# Reshaping a minibinder for a Gnk2-homologous domain protein

The starting design is a helical minibinder of 93 residues, with no reliably modelled way of sitting on its target, a Gnk2-homologous domain-containing protein from Acereae. Every structure and outcome here is computed, and none is measured in the lab.

Target sequence: MSSWKFSTIFVFLLSLSSSLFTFTGAADPTYVYHFCSGNNFTRNSTYQTNLKLLLSSLPSNANRSYGFSNTTEGQDPNRVYGLFQCRGDVTNTICQECVTFASTDATQRCPNQKGNIIWYDECLLHYSDSYIFLQQPQSLES

Starting binder: EEDEWREAYRKVVEIIADNPFDAKDEIAELIQEFFEEVIDDDDDISEASVRYYEQFLEVSDEIEDDDEDDQEAENFITAASQFAFSFGVPDDD

Structure prediction before any mutation:
């Protein structure tokens, strides 16, 4: 059996690996760690509704916010505070994909808990029933 | 250079994950050393990164070593993370 057949099979397998790698398209964000915090909320509570609304709104902000947004949802005592921050060197598309993924992943990793912080290589997501907005840079100065 | 900042970021998160209350001083030292190296090197430190560092210093000074308040730990972790993330190449000069 000649080495030509083996080399041809090897090149073909490398081509398939390359295609499969590129075919997987958008990779999931690279998870690093998470931390759950706060008390539990009751299923179907007003807090859960507010959390769902907050998490559904954060990804759309990623396209316009240059990688950062904070927001609140609801009223005390059911108010939810949330923010995300993307790495300064990722595109808005990668930022939005990371925040979208995190919005689902965080609640799966911290089920029924009022607070969470979760880190990926591309972004972080943080929500809580307590005020978490540190003093952010206000606006860029001219 | 981006690989170096990713390594520093992952180290910060891993230290936080092990013990956020006991690791506070280690994280503060790491962040302060990193910031001082960057500012001495006249690298492209953005105004946002400087403001996040100043915010981190304020939050760090508010935390007592013997007082393990969950809210203070969350504020510290958030401030440290925001500073580390600002070191990607921000587009707003």
């Amino acid at each position: 059996m000649s080495s030509w057949k083996f080399s041809t099979i090897f090149v073909f397998l490398l081509s398939l690996s390359s295609s499969l790698f590129t075919f997987t398209g958008a990779a999931d964000p690279t998870y690093v760690y998470h931390f759950c915090s706060g008390n539990n909320f009751t299923r179907n509570s007003t807090y859960q509704t507010n959390l769902k609304l907050l998490l559904s709104s954060l990804p759309s902000n990623a396209n316009r916010s240059y990688g950062f947004s904070n927001t609140t949802e609801g009223q005390d005592p059911n108010r939810v505070y949330g923010l995300f921050q993307c790495r300064g060197d990722v595109t808005n598309t990668i930022c939005q994909e990371c925040v979208t993924f995190a919005s689902t992943d965080a609640t799966q990793r911290c089920p029924n808990q009022k607070g969470n912080i979760i880190w990926y290589d591309e972004c972080l997501l943080h929500y809580s029933d307590s005020y978490i907005f540190l003093q952010q840079p206000q606006s860029l100065e001219s | 250079e981006e690989d170096e900042w990713r390594e520093a970021y992952r180290k910060v998160v891993e230290i936080i994950a092990d013990n956020p209350f006991d690791a506070k001083d280690e994280i503060a030292e790491l962040i302060q050393e990193f910031f001082e190296e960057v500012i001495d090197d006249d690298d492209d430190i953005s105004e946002a990164s400087v403001r996040y560092y100043e915010q981190f210093l304020e939050v760090s000074d508010e935390i007592e070593d013997d007082d393990e308040d969950d809210q203070e730990a969350e504020n510290f972790i958030t401030a440290a993370s925001q500073f580390a993330f600002s070191f990607g190449v921000p587009d707003d000069d």

Each step alters the working design, meaning the best binder so far, and is compared with it. Substitutions are always in the binder.

## Step 1: Q82→M + G88→K + V89→Y

With Q82→M + G88→K + V89→Y, the target is predicted to be held about as tightly. The substitutions lie in helix 4 and the following loop. Neither version docks convincingly, and the working design stays.

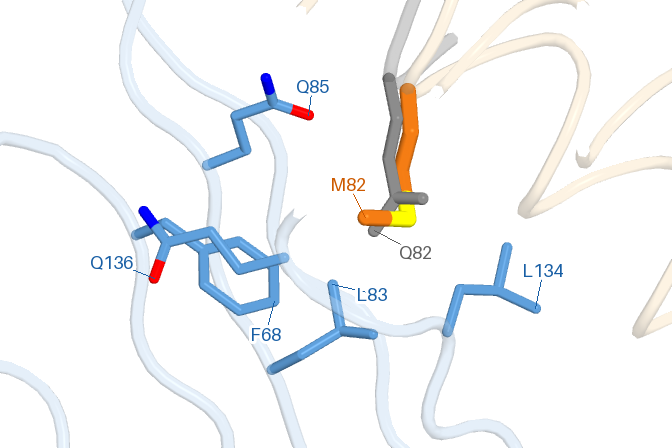
Q82→M with target F68, L83 and Q85; old side chains are gray, new ones orange and target residues blue. Here and below, any dashes link polar atoms that lie close in one sampled model; the text counts only contacts that most of the models share.

## Step 2: V13→S

V13→S is predicted to make a worse binder and is dropped. Serine replaces a hydrophobic side chain in helix 1, but without a trustworthy placement, contacts cannot explain the decline.

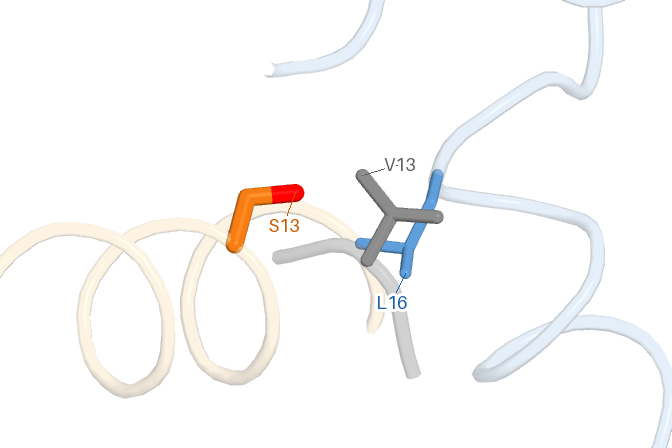
V13→S with target L16, the old binder overlaid on the new pose.

## Step 3: Y52→E + Q55→D + Q82→L

The binder is altered by Y52→E + Q55→D + Q82→L, and its modelled grip hardly changes. New acids on helix 3 and a leucine on helix 4 leave its placement unresolved. None is kept.

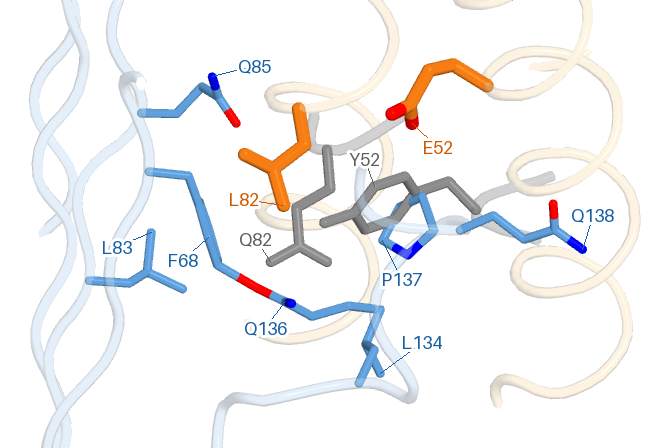
Q82→L and Y52→E with target F68, Q85 and P137.

## Step 4: E47→Q

E47→Q leaves predicted binding much as it is and is set aside. Removing this negative charge from helix 3 produces no definite interface.

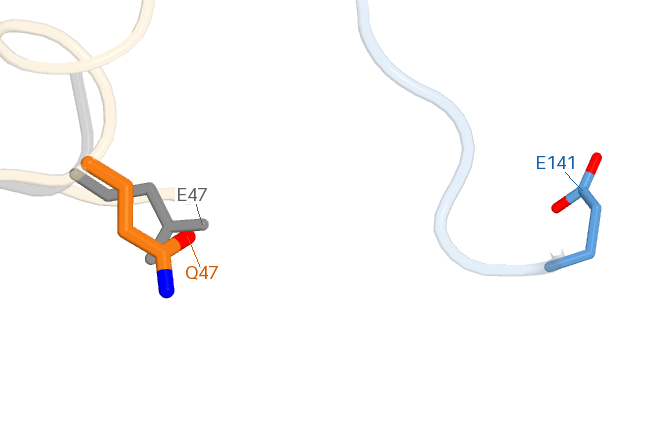
E47→Q with target E141.

## Step 5: I77→L

The I77→L variant is expected to keep roughly the same affinity. This helix 4 side chain changes only its branching. Docking stays uncertain, and isoleucine remains.

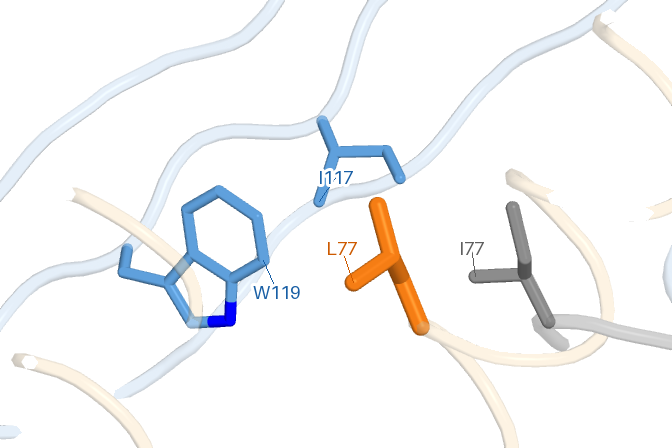
I77→L with target I117 and W119.

## Step 6: F85→L

The prediction is that F85→L greatly strengthens binding. The binder now has a credible placement, in which L85 of helix 4 rests against target Q85 and R87 and forms a backbone hydrogen bond with the backbone of target G88. Leucine is hydrophobic but smaller than phenylalanine, so it may let the main chains approach where the rigid ring does not. It enters the working design.

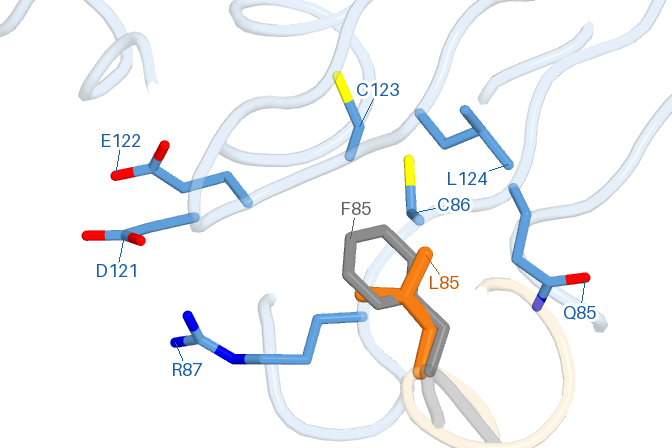
F85→L with target Q85, R87 and L124.

## Step 7: F21→Y

With F21→Y, the target is predicted to be held more tightly. This loop residue lies against target F35 with either ring, while binder Q55 loses its packing and hydrogen bond with target Q135. The added hydroxyl may suit a partly exposed spot, though the contacts do not explain the gain. Y21 is carried forward.

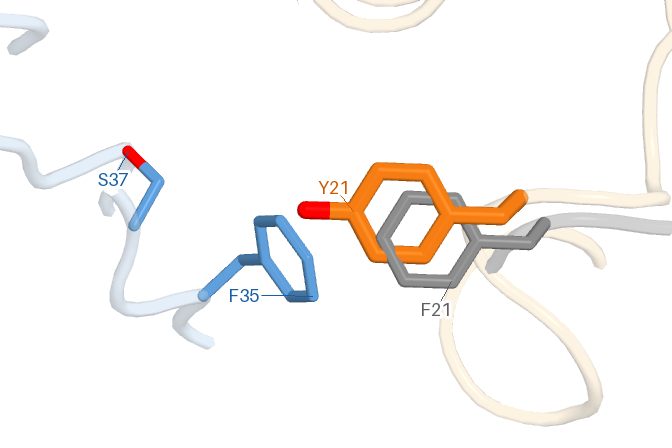
F21→Y with target F35 and S37.

## Step 8: Q55→L + I77→M + Q82→M

Q55→L + I77→M + Q82→M is predicted to make a better binder. Position 55 in helix 3 moves from target L134 to P137, and position 77 in helix 4 from target W119 to I117. Position 82 gives up its hydrogen bond to target Q85 but still lies against it, and now reaches target F68. Binder T78 gains contact with target L83, while binder N75 leaves target L134.

Leucine and flexible methionine plausibly suit these nonpolar patches better than glutamine, although no single substitution can be credited. All three join the working design.

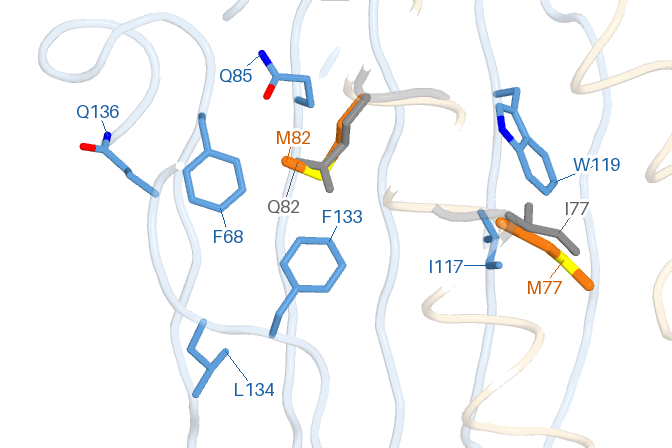
Q82→M and I77→M with target F68, Q85, I117 and W119.

## Step 9: E74→D

The binder is altered by E74→D, and its modelled grip loosens sharply. In helix 4, E74 lies along target F35 and I117 and hydrogen-bonds to target S37. Aspartate, one carbon shorter, rests on target H126 instead.

The binder shifts. Despite new contacts, including binder R6 with target D121, binder L85 and F87 lose their backbone bonds to target G88. Since the charge is unchanged, reach appears to matter. Glutamate stays.

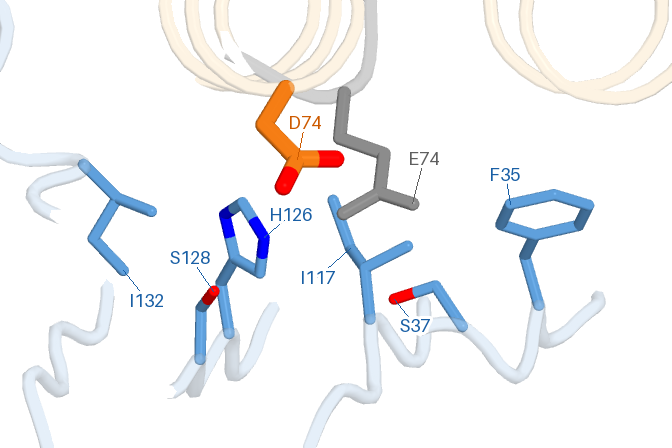
E74→D with target F35, S37, I117 and H126.

## Step 10: A48→F

A48→F greatly weakens predicted binding and is dropped. The helix 3 alanine has no consistent target partner, whereas phenylalanine meets target Y66 and L140. However, binder P90 leaves target Y66, and binder F87 loses its backbone bonds to target G88 and D89. The ring may crowd out the binder's terminal loop.

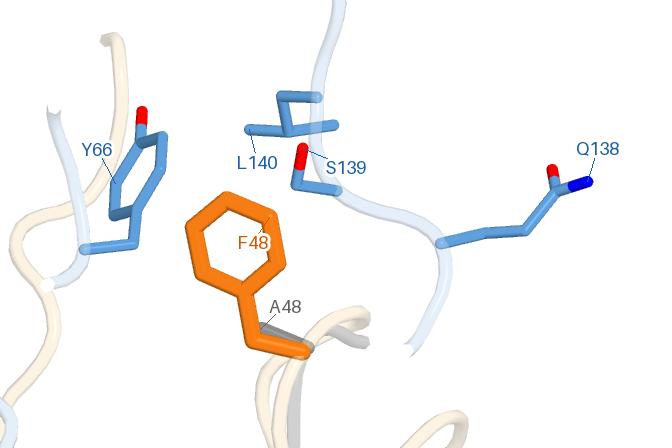
A48→F with target Y66 and L140, the old binder overlaid on the new pose.

## Step 11: P20→K + E54→Q + L85→A

The P20→K + E54→Q + L85→A variant is expected to lose much affinity. The loop proline sits against target F35, while lysine only grazes target Y33. Position 54 in helix 3 has no lasting target contact either way. A85 retains target R87 and the backbone bond to target G88, but loses target Q85.

The binder shifts, its Y9 and V13 leaving target Y120 and Y33 respectively. Lost packing is a likely cause, but the substitutions' effects cannot be separated. None is kept.

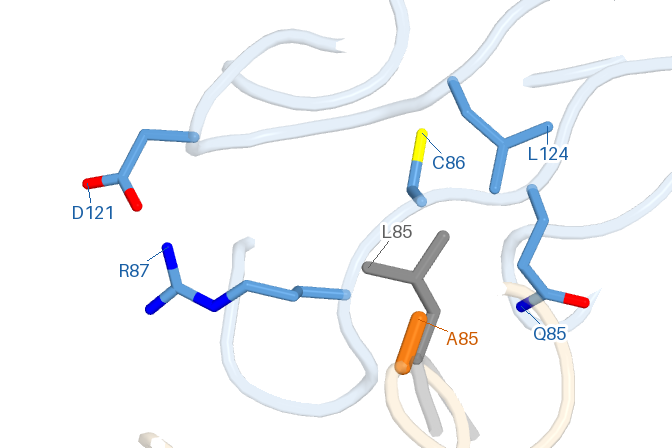
L85→A with target Q85, R87 and L124.

## Step 12: V89→N

The prediction is that V89→N greatly weakens binding. This loop valine only brushes target Y66, Q85 and G88, yet with asparagine the binder no longer docks reliably. Such light contacts hardly explain the loss; valine may help shape the loop. It is retained.

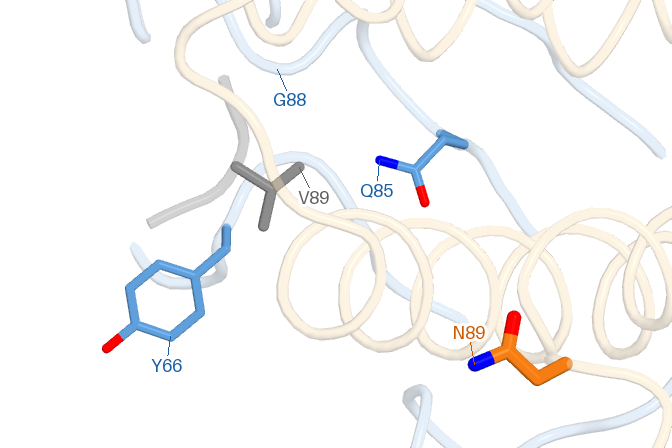
V89→N with target Y66, Q85 and G88, the variant overlaid on the earlier pose.

## Step 13: R51→Y

With R51→Y, the target is predicted to be held far more weakly. Tyrosine preserves this helix 3 position's contact with target P137 and adds target Q136. But binder E74 leaves target F35, binder P90 leaves target Y66, and binder F87 loses its backbone bond to target D89. Accommodating the ring seems to cost more than it brings, so arginine stays.

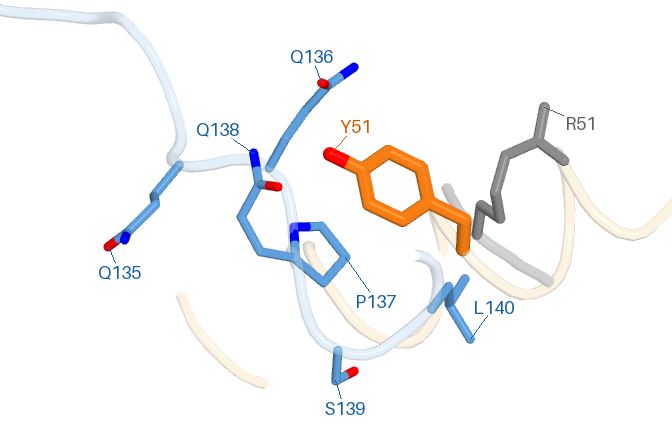
R51→Y with target Q136 and P137.

## Step 14: V89→D

V89→D is predicted to make a much worse binder and is dropped. Aspartate skims target G88 and D89, giving up valine's light touch on target Y66 and Q85. Binder F87 loses its backbone bonds to target G88 and D89. Repulsion from target D89 may contribute, but neutral asparagine also fares badly, suggesting that the loss of hydrophobic character matters.

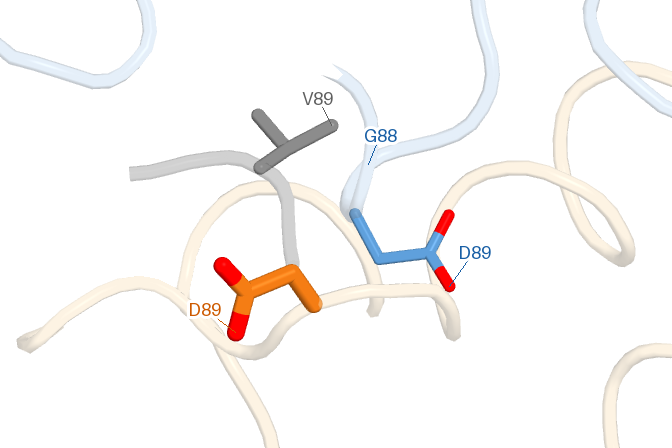
V89→D with target G88 and D89, the old binder overlaid on the new pose.

## Step 15: R51→N

The binder is altered by R51→N, and its modelled grip loosens. Asparagine loses the contact with target P137, and binder M77 leaves target I117. Taken with the tyrosine result, this suggests that a long, flexible side chain fits here. Arginine remains.

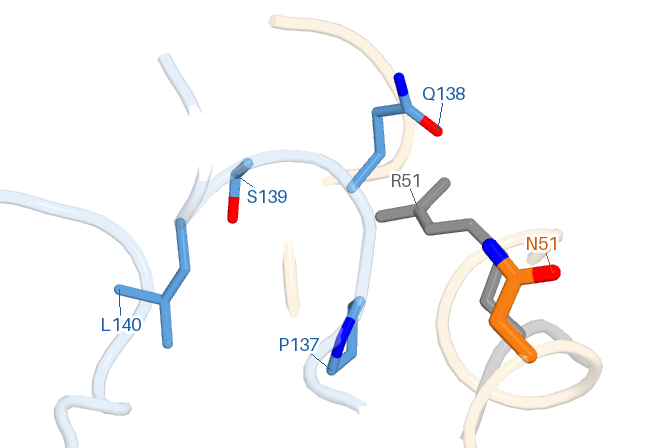
R51→N with target P137 and Q138.

## Step 16: V59→A + E74→D + V89→Y

V59→A + E74→D + V89→Y greatly weakens predicted binding and is set aside. Position 59 in helix 3 has no regular target partner before or after. D74 retains target S37 and I117 but trades target F35 for H126. Y89 goes well beyond valine's light touch, hydrogen-bonding to target Q85 and the backbone of target Y66, G67 and C86, while binder P90 leaves target Y66.

E74→D is damaging alone and could account for the decline, so the tyrosine's own effect is unknown.

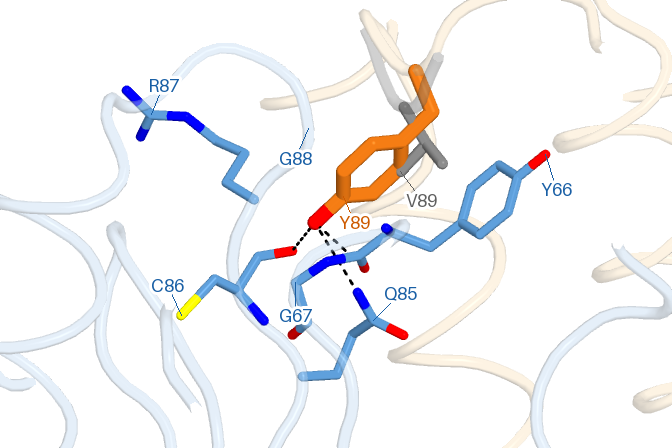
V89→Y with target Y66, G67, Q85 and C86.

## Step 17: R51→E + E74→D + F87→P

The R51→E + E74→D + F87→P variant is expected to lose much affinity and is dropped. No dependable placement remains. Besides reversing a charge beside target P137 and shortening binder E74, it puts proline where the binder's loop pairs with target G88 and D89. Proline has no backbone NH and could disrupt that pairing, but its share is not isolated.

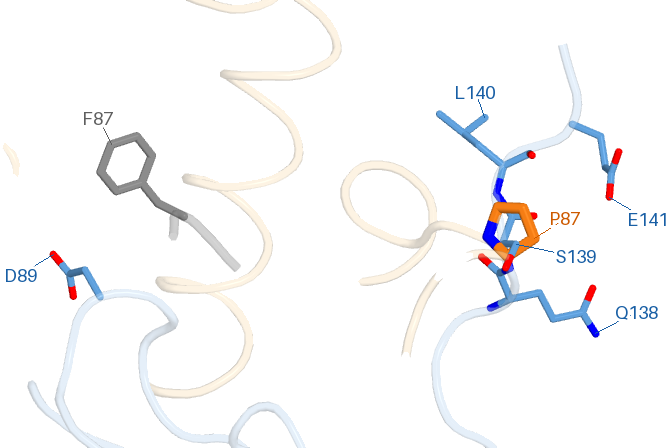
F87→P with target D89 and L140, the variant overlaid on the earlier pose.

## Step 18: L85→F

The prediction is that L85→F greatly weakens binding. Leucine's seat on target Q85 and R87, beside target G88, gives way to uncertain docking. This reversal of step 6 suggests that the later gains cannot compensate for the larger ring. Leucine stays.

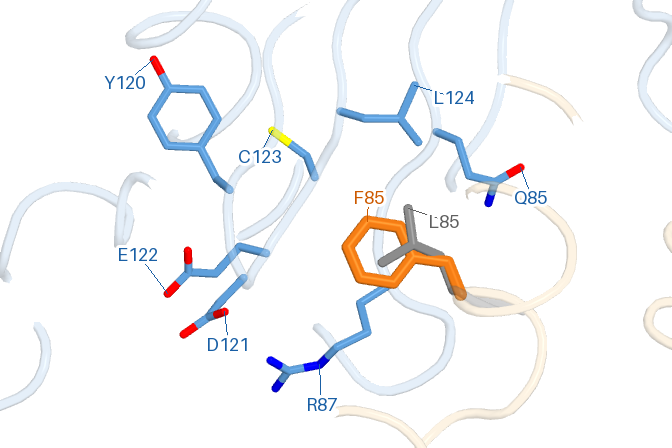
L85→F with target Q85, R87 and L124.

## The resulting design

The best design comes from step 8 and carries F21→Y + Q55→L + I77→M + Q82→M + F85→L. It is predicted to bind far better than the start, with a confidently modelled interface.

Final binder: EEDEWREAYRKVVEIIADNPYDAKDEIAELIQEFFEEVIDDDDDISEASVRYYELFLEVSDEIEDDDEDDQEAENFMTAASMFALSFGVPDDD

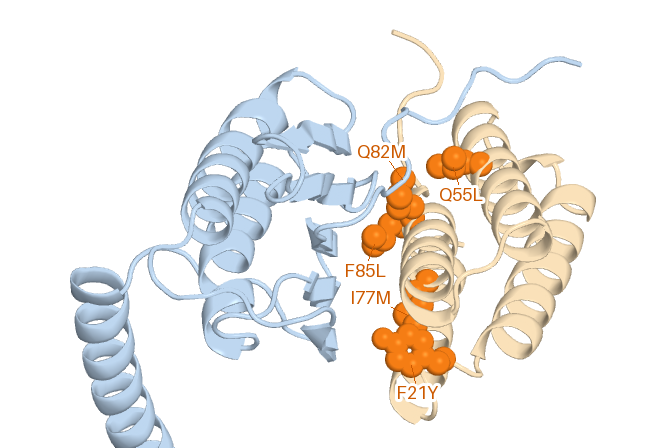
The final complex, with the target pale blue, the binder pale orange and the substituted side chains as orange spheres.

## What this target wants

The predictions favor a binder whose helix 4 lies against the target's strands. Binder position 85 wants medium-sized, hydrophobic leucine, and position 74 wants glutamate's reach toward target F35, S37 and I117. Nonpolar L55, M77 and M82 in the binder are favored as a group, meeting target P137, I117 and F68 respectively.

Around this core, the models place binder Y9, V13 and I16 against target W119, and binder P20 and Y21 against target F35, preferring tyrosine to phenylalanine at 21. They also favor a small residue at binder position 48, long, flexible arginine at 51, and a backbone at 87 free to pair with target G88 and D89.

In the binder, they argue against phenylalanine at 48 or 85, tyrosine or asparagine at 51, aspartate at 74, and asparagine or aspartate at 89. New contacts repeatedly fare poorly when they come at the expense of the terminal loop's backbone pairing.